# Designing a Binder for Mediator Subunit 31

The target is Mediator of RNA polymerase II transcription subunit 31, from Ostreococcus.

Target sequence: MPTDAPTPPTDAERFELELEFVQALANPAYAHFLAVEGFLDDDRLIQFIHHLQYFERPEYARYVLYPHALAFRRALTSRRFRRAMANPRFARRCAETQRATWARGPGRGARDVDA

Starting binder design: MKLSKEDETILGGTLVLLLIVLKASNDPYEKKLFKKVKEIVKESKSLAEAVEKAIKAVKESKVKNEIVLMIGRVLENQLKAAQ

In silico complex, binder last:
């Protein structure tokens, strides 16, 4: 068994909030906000982002509605990626890439939804 | 007030979540709370102080957003358990 892996909280409300965080963090606009405000330079938040890696374990990954959220959390562990998020054009490109993935879904409604 | 590293990590992350949720809002009360919490984070001398003031700010607000209220409860419970 891994001995240094972060453990999920036992408190249900804390778990729900951590799930909300990992999914919200996948929104590039929020990551950009955190970068601009200097939070992505704060070791406490960086450690919290590392703490959330427990969502990569299969028993917790099942709760994550947006699978790309896990990849985005992992990217945020990179200092280069965190620095890039301060650039609004980079953040917009991340968001456009995510939307393009969703727009190629089952095609319900038969309209062009690429925004 | 002495917080463990684990408590600082969890409280810090939860406080940042409060800012993210409020940042997204178009609700006037949540916008006012956002500005107040941002100021609290910038002006407080410790994480414990920032969390204490943020809890009070949430309680004094007219915000009805259940996620915001849940964040306030979790911050309060976690801070009390850490002390």
């Amino acid at each position: 068994m891994p001995t240094d892996a972060p453990t999920p909280p036992t408190d249900a409300e804390r778990f729900e909030l951590e799930l909300e965080f990992v999914q919200a963090l996948a929104n590039p606009a929020y990551a950009h906000f955190l970068a601009v405000e200097g939070f992505l330079d704060d070791d406490r938040l960086i450690q919290f982002i590392h703490h959330l890696q427990y969502f990569e374990r299969p028993e917790y990954a099942r709760y994550v509605l947006y699978p790309h959220a896990l990849a985005f959390r992992r990217a945020l562990t990179s200092r280069r990626f965190r620095r890039a998020m301060a650039n609004p054009r980079f953040a917009r490109r991340c968001a456009e890439t995510q939307r393009a993935t969703w727009a190629r879904g089952p095609g319900r409604g038969a309209r062009d939804v690429d925004a | 007030m002495k917080l463990s590293k684990e408590d600082e990590t969890i409280l810090g992350g939860t406080l940042v979540l409060l800012l993210i949720v409020l940042k997204a809002s178009n609700d006037p009360y949540e916008k006012k709370l956002f500005k107040k919490v941002k100021e609290i984070v910038k002006e407080s001398k410790s994480l414990a102080e920032a969390v204490e003031k943020a809890i009070k700010a949430v309680k004094e607000s007219k915000v009805k957003n259940e996620i915001v209220l849940m964040i306030g409860r979790v911050l309060e419970n976690q801070l009390k358990a850490a002390q």

Every structure and every verdict on binding below was computed, and none has been tested by experiment.

## Helix 1, helix 4 and the target's acidic residues

Carrying Val21Thr+Ile67Lys, the binder was predicted to be impaired in binding relative to the parent, which at this point was the starting design. Val21, on helix 1, had no steady contact with the target, and neither did Thr21. Ile67, on helix 4, had only grazed the target's Glu20, whereas Lys67 packed against it and formed a salt bridge. Opposite charges suit each other, so the contacts do not explain the decline. The parent was kept.

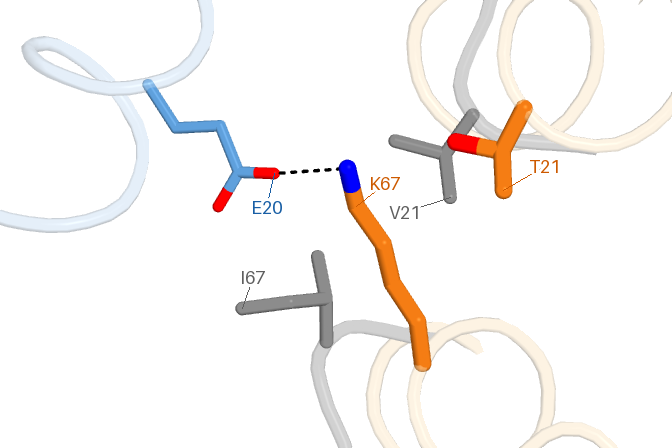
Ile67Lys and Val21Thr, with the old side chains in gray, the new ones in orange and the target's Glu20 in blue. Dashes in these pictures mark polar contacts in a single prediction; the discussion ignores those that don't recur across predictions.

It was Gly13Leu+Lys23Thr that was evaluated next, and the resulting mutant was predicted to be a much looser binder of the target than the parent. Both positions are on helix 1. Gly13 lay lightly against the target's Phe21, Leu45 and Phe48, and Lys23 packed on its Phe33. The mutant could not be placed on the target with any confidence, so its new contacts are unknown. Leucine is far bulkier than glycine, and there may have been no room for it, though the pair does not separate the two replacements. The parent again stayed in place.

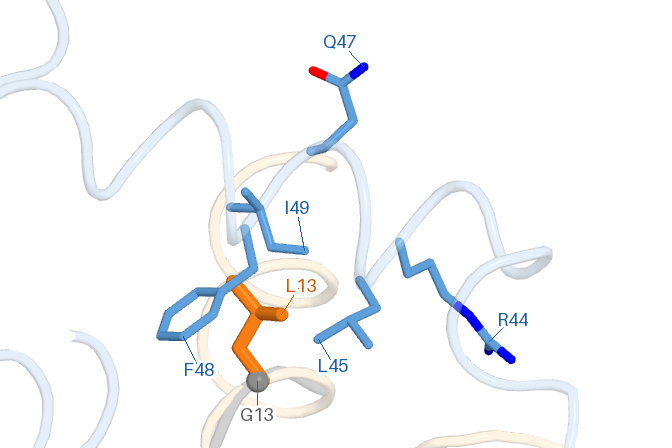
Gly13Leu, laid onto the earlier design's pose, near the target's Arg44, Leu45, Gln47, Phe48 and Ile49.

Given Ala24Ser+Asn77Lys, the binder would likely bind the target better than the parent. Ala24, on helix 1, packed on the target's Tyr30; Ser24 kept that contact and added a hydrogen bond to the same residue. Asn77, on helix 4, had no steady partner, while Lys77 packed on the target's Asp11 and formed salt bridges with Asp11 and Glu13. A positive charge facing two acids is a plausible source of the gain, but the two replacements were never tested apart. This mutant became the new parent, so Ser24 and Lys77 were carried forward.

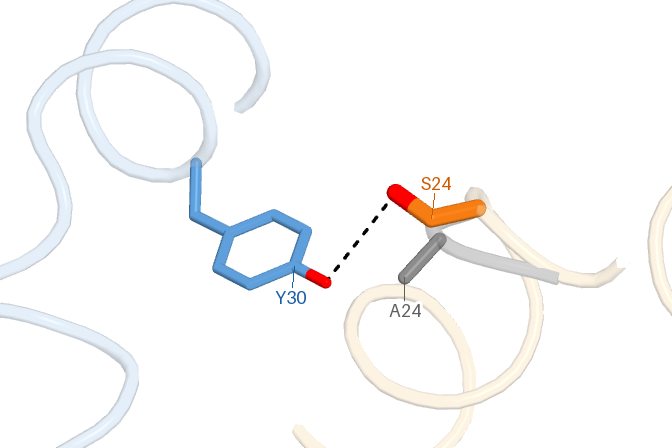
Ala24Ser beside the target's Tyr30.

Carrying Val41Ala+Val74Glu, the binder was predicted to be severely impaired in binding relative to the new parent. On helix 2, Ala41 still packed on the target's Phe39, as Val41 had. On helix 4, Val74 had packed on the target's Glu13, Arg14 and Leu17. Glu74 kept Arg14 and Leu17 and gained a salt bridge with Arg14, but it also brought a negative charge close to Asp11 and Glu13. Repulsion between like charges may have outweighed the new bridge. Neither replacement was retained.

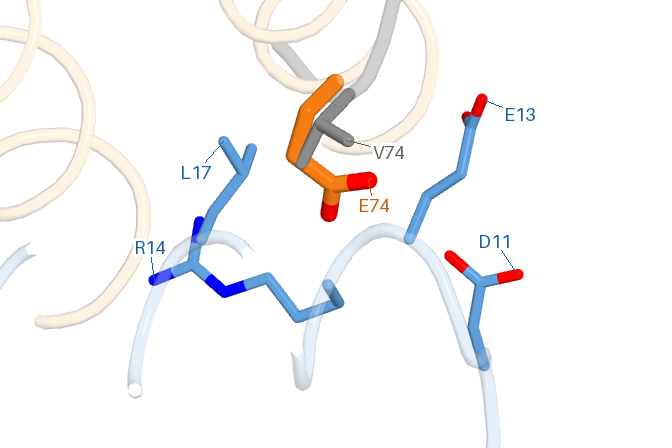
Val74Glu among the target's Asp11, Glu13, Arg14 and Leu17.

## The face of helix 1 toward Phe21, Phe48 and Arg44

It was Thr9Phe+Leu17Ala that was evaluated here, and the resulting mutant was predicted to be a far looser binder than the parent. Both residues sit on helix 1. Thr9 packed on the target's Gln47 and Phe48, and the binder's Leu17 packed on the target's own Leu17 and on Phe21. No trustworthy placement emerged for the mutant. Alanine offers much less nonpolar surface than leucine, which may have weakened the hold on Leu17 and Phe21, although Thr9Phe could equally have been responsible. The parent was unchanged.

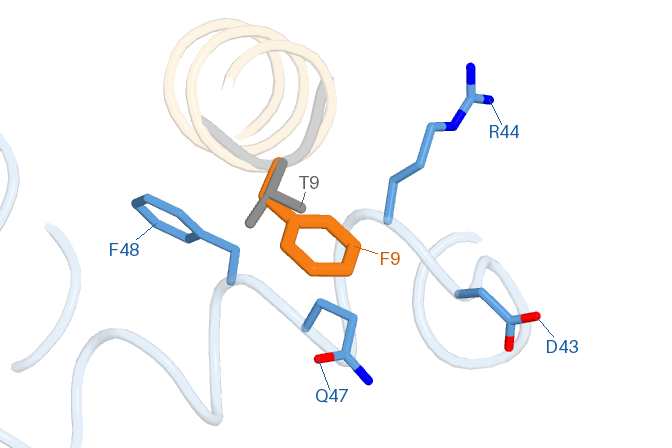
Thr9Phe, laid onto the earlier design's pose, near the target's Asp43, Arg44, Gln47 and Phe48.

Given Val16Phe+Gln78Trp, the binder would likely bind the target far worse than the parent. On helix 1, Val16 packed on the target's Phe21, Leu34, Phe39 and Leu45; Phe16 kept all but Leu34 and added Asp42. On helix 4, Gln78 had only brushed Arg14, while Trp78 packed on it. Elsewhere, the binder's Lys42 gained Phe39, but Glu8 lost Arg44, and Ile10 lost Phe48 and His51. The larger side chains may have pushed neighboring contacts out of place. The parent kept Val16 and Gln78.

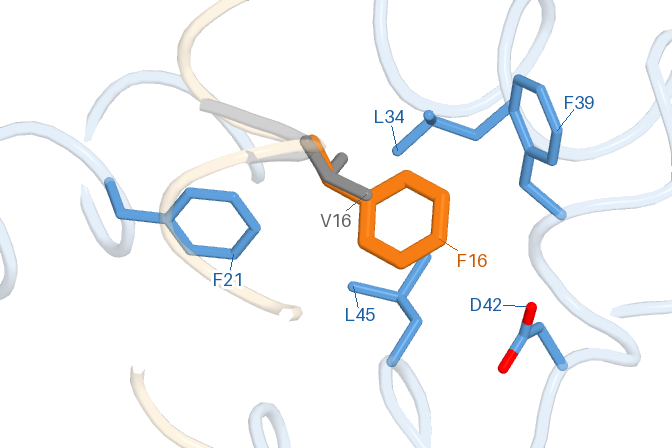
Val16Phe among the target's Phe21, Leu34, Phe39, Asp42 and Leu45.

Carrying Thr9Leu+Lys77Ser, the binder was predicted to be greatly impaired in binding relative to the parent. Thr9 had rested on the target's Gln47 and Phe48, and Lys77, at the far end of the interface on helix 4, had held Asp11 and Glu13 through salt bridges. The model gave no reliable placement for the mutant. Serine is uncharged and cannot form those bridges, so their loss may have contributed, but Thr9Leu was changed at the same time. Both parental residues remained.

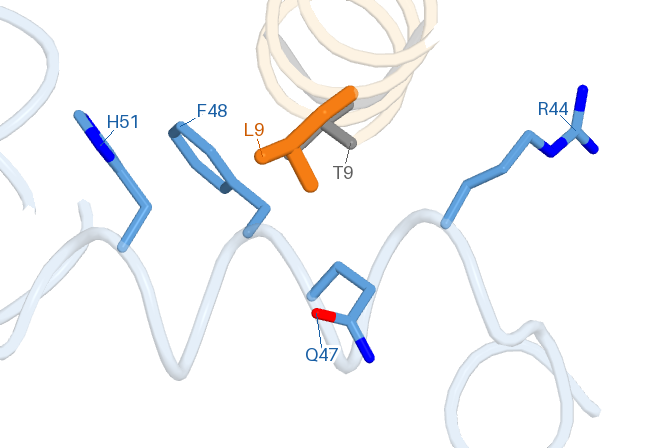
Thr9Leu near the target's Arg44, Gln47, Phe48 and His51.

It was Ile10Leu+Gln78Arg that was evaluated next, and the resulting mutant was predicted to be a much looser binder than the parent. On helix 1, Ile10 had packed on the target's Arg14, Phe48 and His51. In the mutant, the whole binder sat differently: Leu10 packed on Tyr30 and Phe33, and Arg78, on helix 4, also reached Phe33. Since the pose itself changed, these contacts cannot be read as simple side-chain swaps, and they do not show which replacement mattered. The parent was kept.

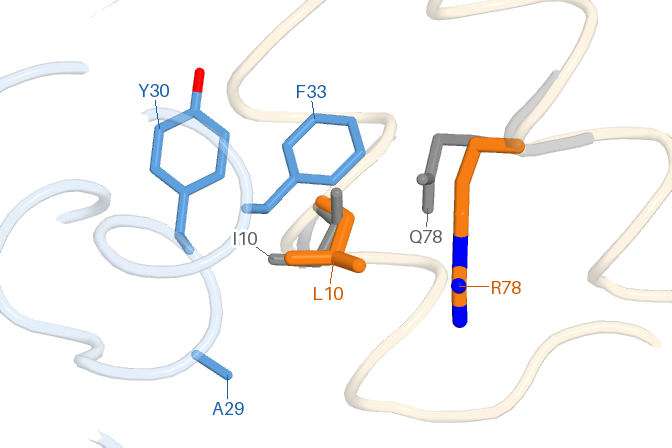
Ile10Leu and Gln78Arg, with the old binder laid onto the new pose, near the target's Ala29, Tyr30 and Phe33.

## Lys23 and the aromatic residues around it

Given Lys23Arg+Phe34Trp, the binder would likely bind the target far worse than the parent. In the parent, Lys23 on helix 1 packed on the target's Tyr30 and Phe33, and Phe34 on helix 2 packed on Phe33 as well. The mutant had no dependable modelled placement. Arginine keeps the positive charge and tryptophan keeps the aromatic character, so neither property accounts for the drop, and the contacts leave it unexplained. Lys23 and Phe34 stayed.

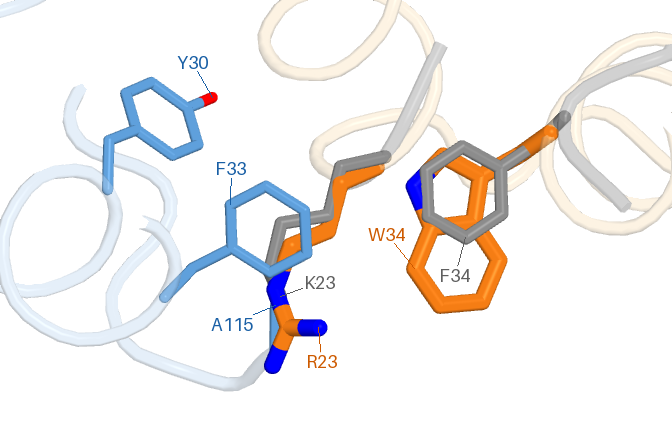
Lys23Arg and Phe34Trp near the target's Tyr30, Phe33 and Ala115.

Carrying Lys23Tyr+Val41Leu, the binder was predicted to be heavily impaired in binding relative to the parent. Tyr23 packed on the target's Tyr30 and Phe33, just as Lys23 had, and on helix 2 Leu41 remained against Phe39, as Val41 had. The listed contacts were therefore the same before and after. They give no reason for so large a decline, a reminder that keeping the same neighbors does not guarantee an equally good predicted interface. The parent was not replaced.

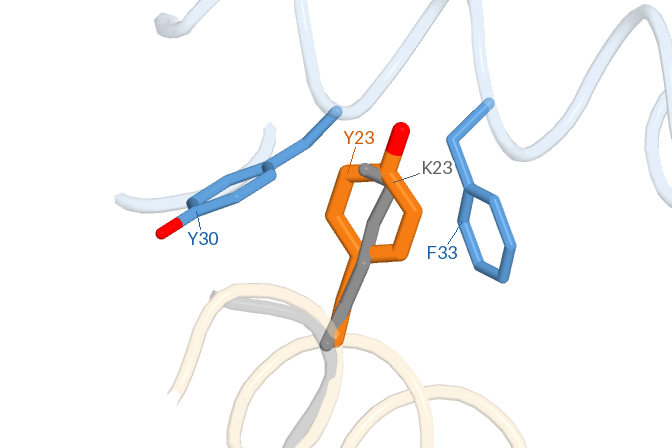
Lys23Tyr beside the target's Tyr30 and Phe33.

It was Lys23Ala+Arg73Tyr that was evaluated next, and the resulting mutant was predicted to be a far looser binder than the parent. The pose shifted: Ala23 packed on the target's Phe39 instead of Tyr30 and Phe33. On helix 4, Arg73 had formed a salt bridge with Glu13, while Tyr73 merely packed on that residue. Glu8 also lost Arg44, and both Thr9 and Ile10 lost Phe48. Tyrosine carries no positive charge to pair with Glu13, which may be part of the cause. Lys23 and Arg73 remained in the parent.

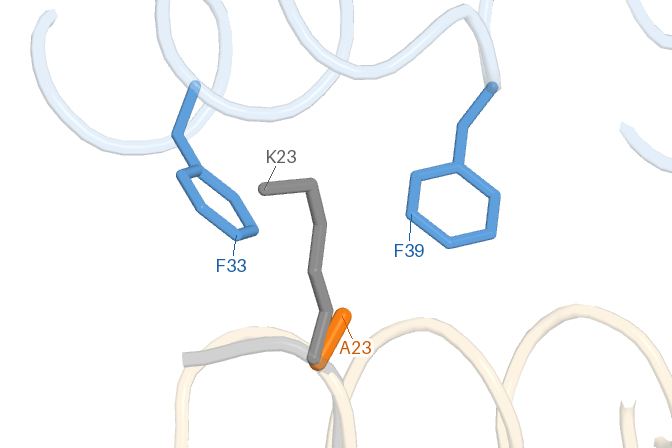
Lys23Ala, with the old binder laid onto the new pose, near the target's Phe33 and Phe39.

## Binder position 17 and the nonpolar surface around it

Given Thr9Tyr+Leu17Phe, the binder would likely bind the target worse than the parent. Tyr9 kept the target's Gln47 and Phe48 and added Arg44 and His51. Phe17 kept the target's Leu17 and Phe21 and added Glu20. The binder's Thr14 gained Leu17, while Val16 lost Phe21. Most of these changes look like gains, so the contacts do not explain the decline; wider contact alone was evidently not enough. Thr9 and Leu17 were retained.

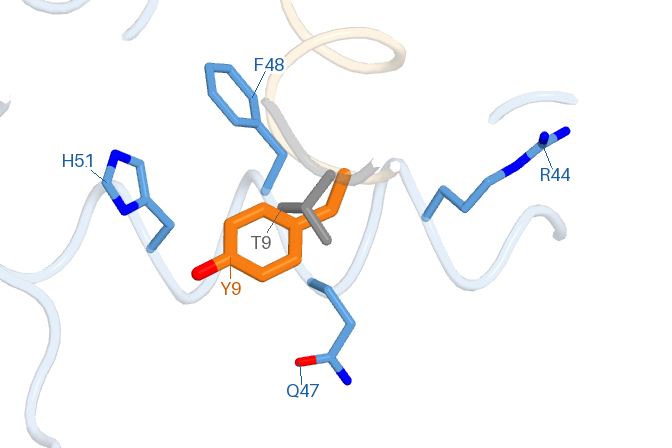
Thr9Tyr among the target's Arg44, Gln47, Phe48 and His51.

Carrying Leu17Ile+Val74Lys, the binder was predicted to be badly impaired in binding relative to the parent. Leu17 had packed on the target's Leu17 and Phe21, and Val74, across on helix 4, on Glu13, Arg14 and Leu17. The mutant's position on the target could not be modelled with confidence. Lysine puts a charge where valine had offered a nonpolar surface to Leu17, a possible weakness, but Leu17Ile may have contributed too. The parent stood.

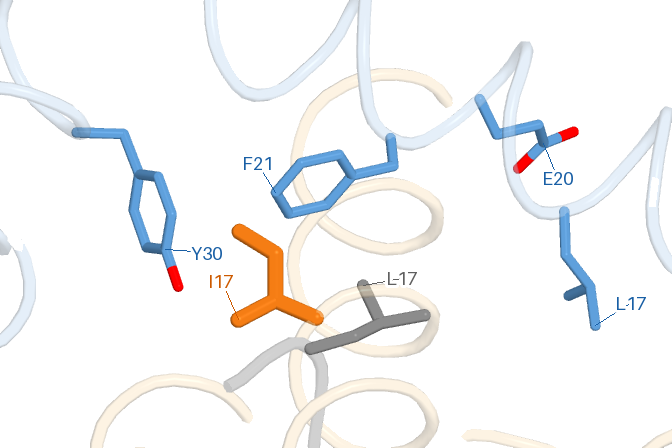
Leu17Ile near the target's Leu17, Glu20, Phe21 and Tyr30.

It was Glu8Ala+Lys77Ile that was evaluated next, and the resulting mutant was predicted to be a much looser binder than the parent. On helix 1, Glu8 packed on the target's Arg44; on helix 4, Lys77 bridged to Asp11 and Glu13. The model did not settle on a believable placement for the mutant. Isoleucine has no charge to offer the two acids, which may explain part of the loss, though Glu8Ala removed a charge as well. Both charged residues were kept.

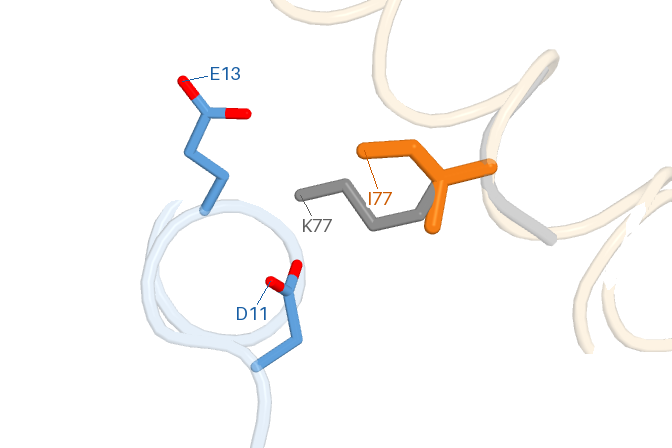
Lys77Ile, laid onto the earlier design's pose, near the target's Asp11 and Glu13.

Given Ile20Leu+Val74Leu, the binder would likely bind the target far worse than the parent. Ile20, on helix 1, packed on the target's Phe21, Tyr30 and Leu34, and Val74, on helix 4, on Glu13, Arg14 and Leu17. The mutant's placement was too uncertain to read. Both replacements were nonpolar, like the residues they replaced, so a change in polarity cannot account for the result, and the contacts offer no other answer. The parent went forward unaltered.

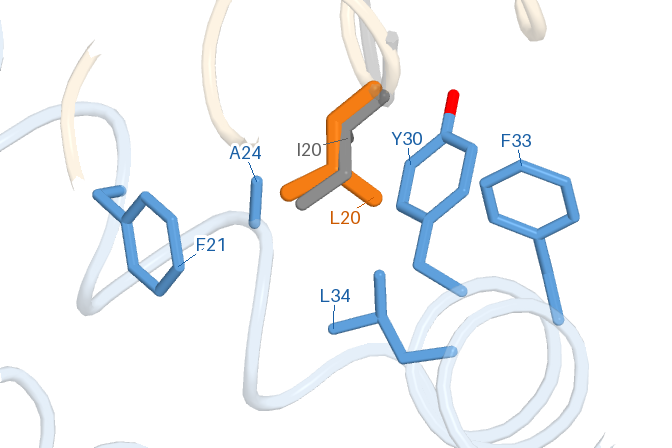
Ile20Leu, laid onto the earlier design's pose, near the target's Phe21, Ala24, Tyr30, Phe33 and Leu34.

Carrying Ile71Pro+Gln78His, the binder was predicted to be strongly impaired in binding relative to the parent. Both positions are on helix 4. Ile71 had packed on the target's Leu17, and Gln78 had lightly touched Arg14. The mutant adopted a different pose, with Pro71 on Phe39 and His78 on Phe33. Proline fits poorly inside a helix, so it may have disturbed helix 4, although Gln78His was present too. Neither replacement was adopted.

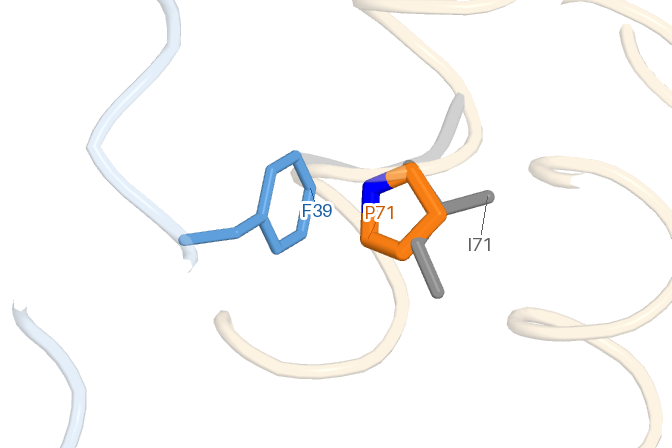
Ile71Pro, with the old binder laid onto the new pose, near the target's Phe39.

It was Leu17Val+Leu47Met that was evaluated next, and the resulting mutant was predicted to be a far looser binder than the parent. On helix 1, Leu17 held the target's Leu17 and Phe21; on helix 3, Leu47 made only slight contact with Arg44. The mutant could not be positioned reliably. Valine is smaller than leucine, but isoleucine, which matches leucine in size, had also come with a large loss, so size alone is not a sufficient account. Leu17 and Leu47 stayed.

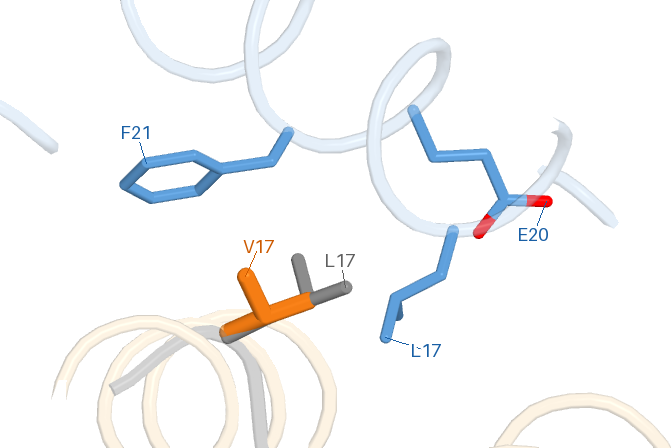
Leu17Val near the target's Leu17, Glu20 and Phe21.

## Helices 2 and 3, then the middle of helix 1

Given Lys42Arg+Leu47Phe, the binder would likely bind the target far worse than the parent. On helix 2, Lys42 had no steady contact, whereas Arg42 formed a salt bridge with the target's Glu37. On helix 3, Leu47 had scarcely met Arg44, whereas Phe47 packed on it. Both replacements gained contacts while the predicted binding fell sharply, and nothing in those contacts explains why. The parent was retained.

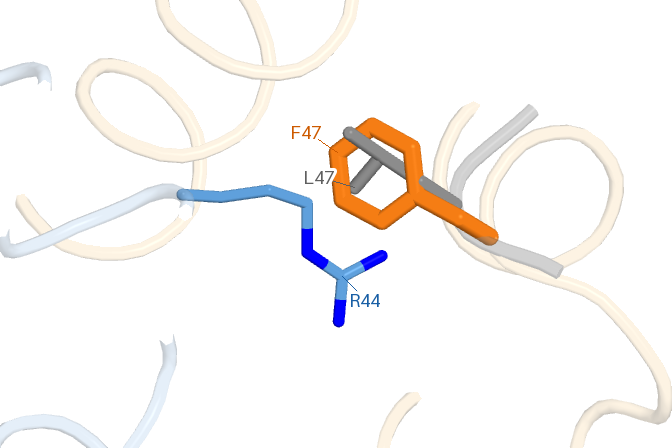
Leu47Phe beside the target's Arg44.

Carrying Leu17Tyr+Ile20Ala, the binder was predicted to be improved in binding relative to the parent. Tyr17 kept its packing on the target's Leu17 and Phe21, while Ala20 moved from Phe21, Tyr30 and Leu34 to Phe39. Around them, Glu6 gained a hydrogen bond to Thr7, Thr9 gained His51 and Val16 gained Arg44; Glu8 lost Arg44, and Thr9 and Ile10 lost Phe48. The smaller alanine may have given helix 1 room to resettle, but the credit cannot be divided. Tyr17 and Ala20 joined the parent.

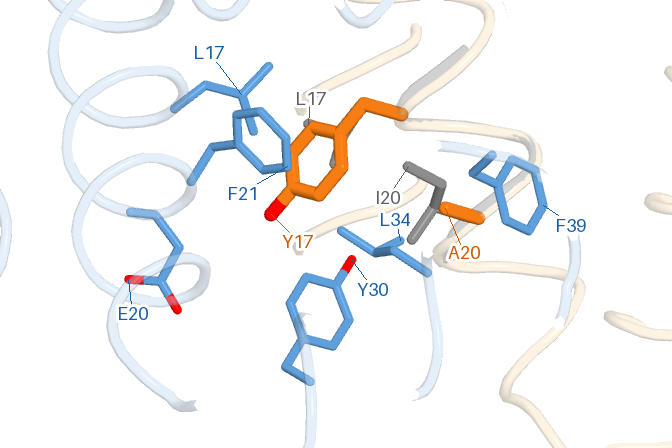
Ile20Ala and Leu17Tyr, with the old binder laid onto the new pose, near the target's Leu17, Glu20, Phe21, Tyr30, Leu34 and Phe39.

## The overall best design

This last mutant was the overall best. It carried Leu17Tyr+Ile20Ala+Ala24Ser+Asn77Lys and was predicted to bind far better than the starting design, with an interface modelled confidently.

Final binder design: MKLSKEDETILGGTLVYLLAVLKSSNDPYEKKLFKKVKEIVKESKSLAEAVEKAIKAVKESKVKNEIVLMIGRVLEKQLKAAQ

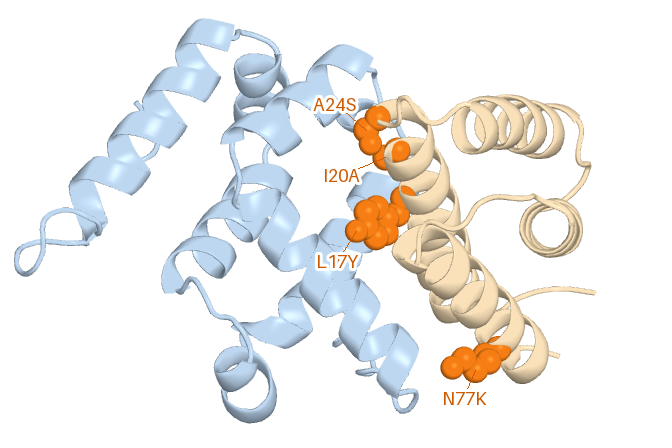
The whole final complex, with the target in pale blue, the binder in pale orange and the side chains that differ from the start as orange spheres.

## What this target wants from a binder

The predictions favored a binder that holds the target with helices 1 and 4. On helix 1, they favored nonpolar residues at Ile10, Val16 and Leu19, facing a surface that includes the target's Phe39, Leu45 and His51. Position 17 did best as tyrosine, against Leu17 and Phe21, and position 20 as alanine, though these two arrived together. Alanine, isoleucine, valine and phenylalanine at 17 all accompanied losses. Lys23 is best left alone: threonine, arginine, tyrosine and alanine each came with a large decline. Ser24 arrived with a gain, but its hydrogen bond to Tyr30 was absent from the final model, so its own value is uncertain.

On helix 4, the predictions favored positive charge at Arg73 and Lys77, facing Glu13 and Asp11, and nonpolar residues at Met70, Ile71 and Val74, near Leu17. Glutamate, lysine and leucine at 74 all accompanied large losses, so being nonpolar was not sufficient there.

The predictions advise against bulk at Gly13, larger side chains at Thr9 and Val16, and proline at 71, with the caution that every replacement was tested in a pair. They also warn against judging by contacts alone: Ile67Lys and Lys42Arg each gained a salt bridge in mutants predicted to bind worse.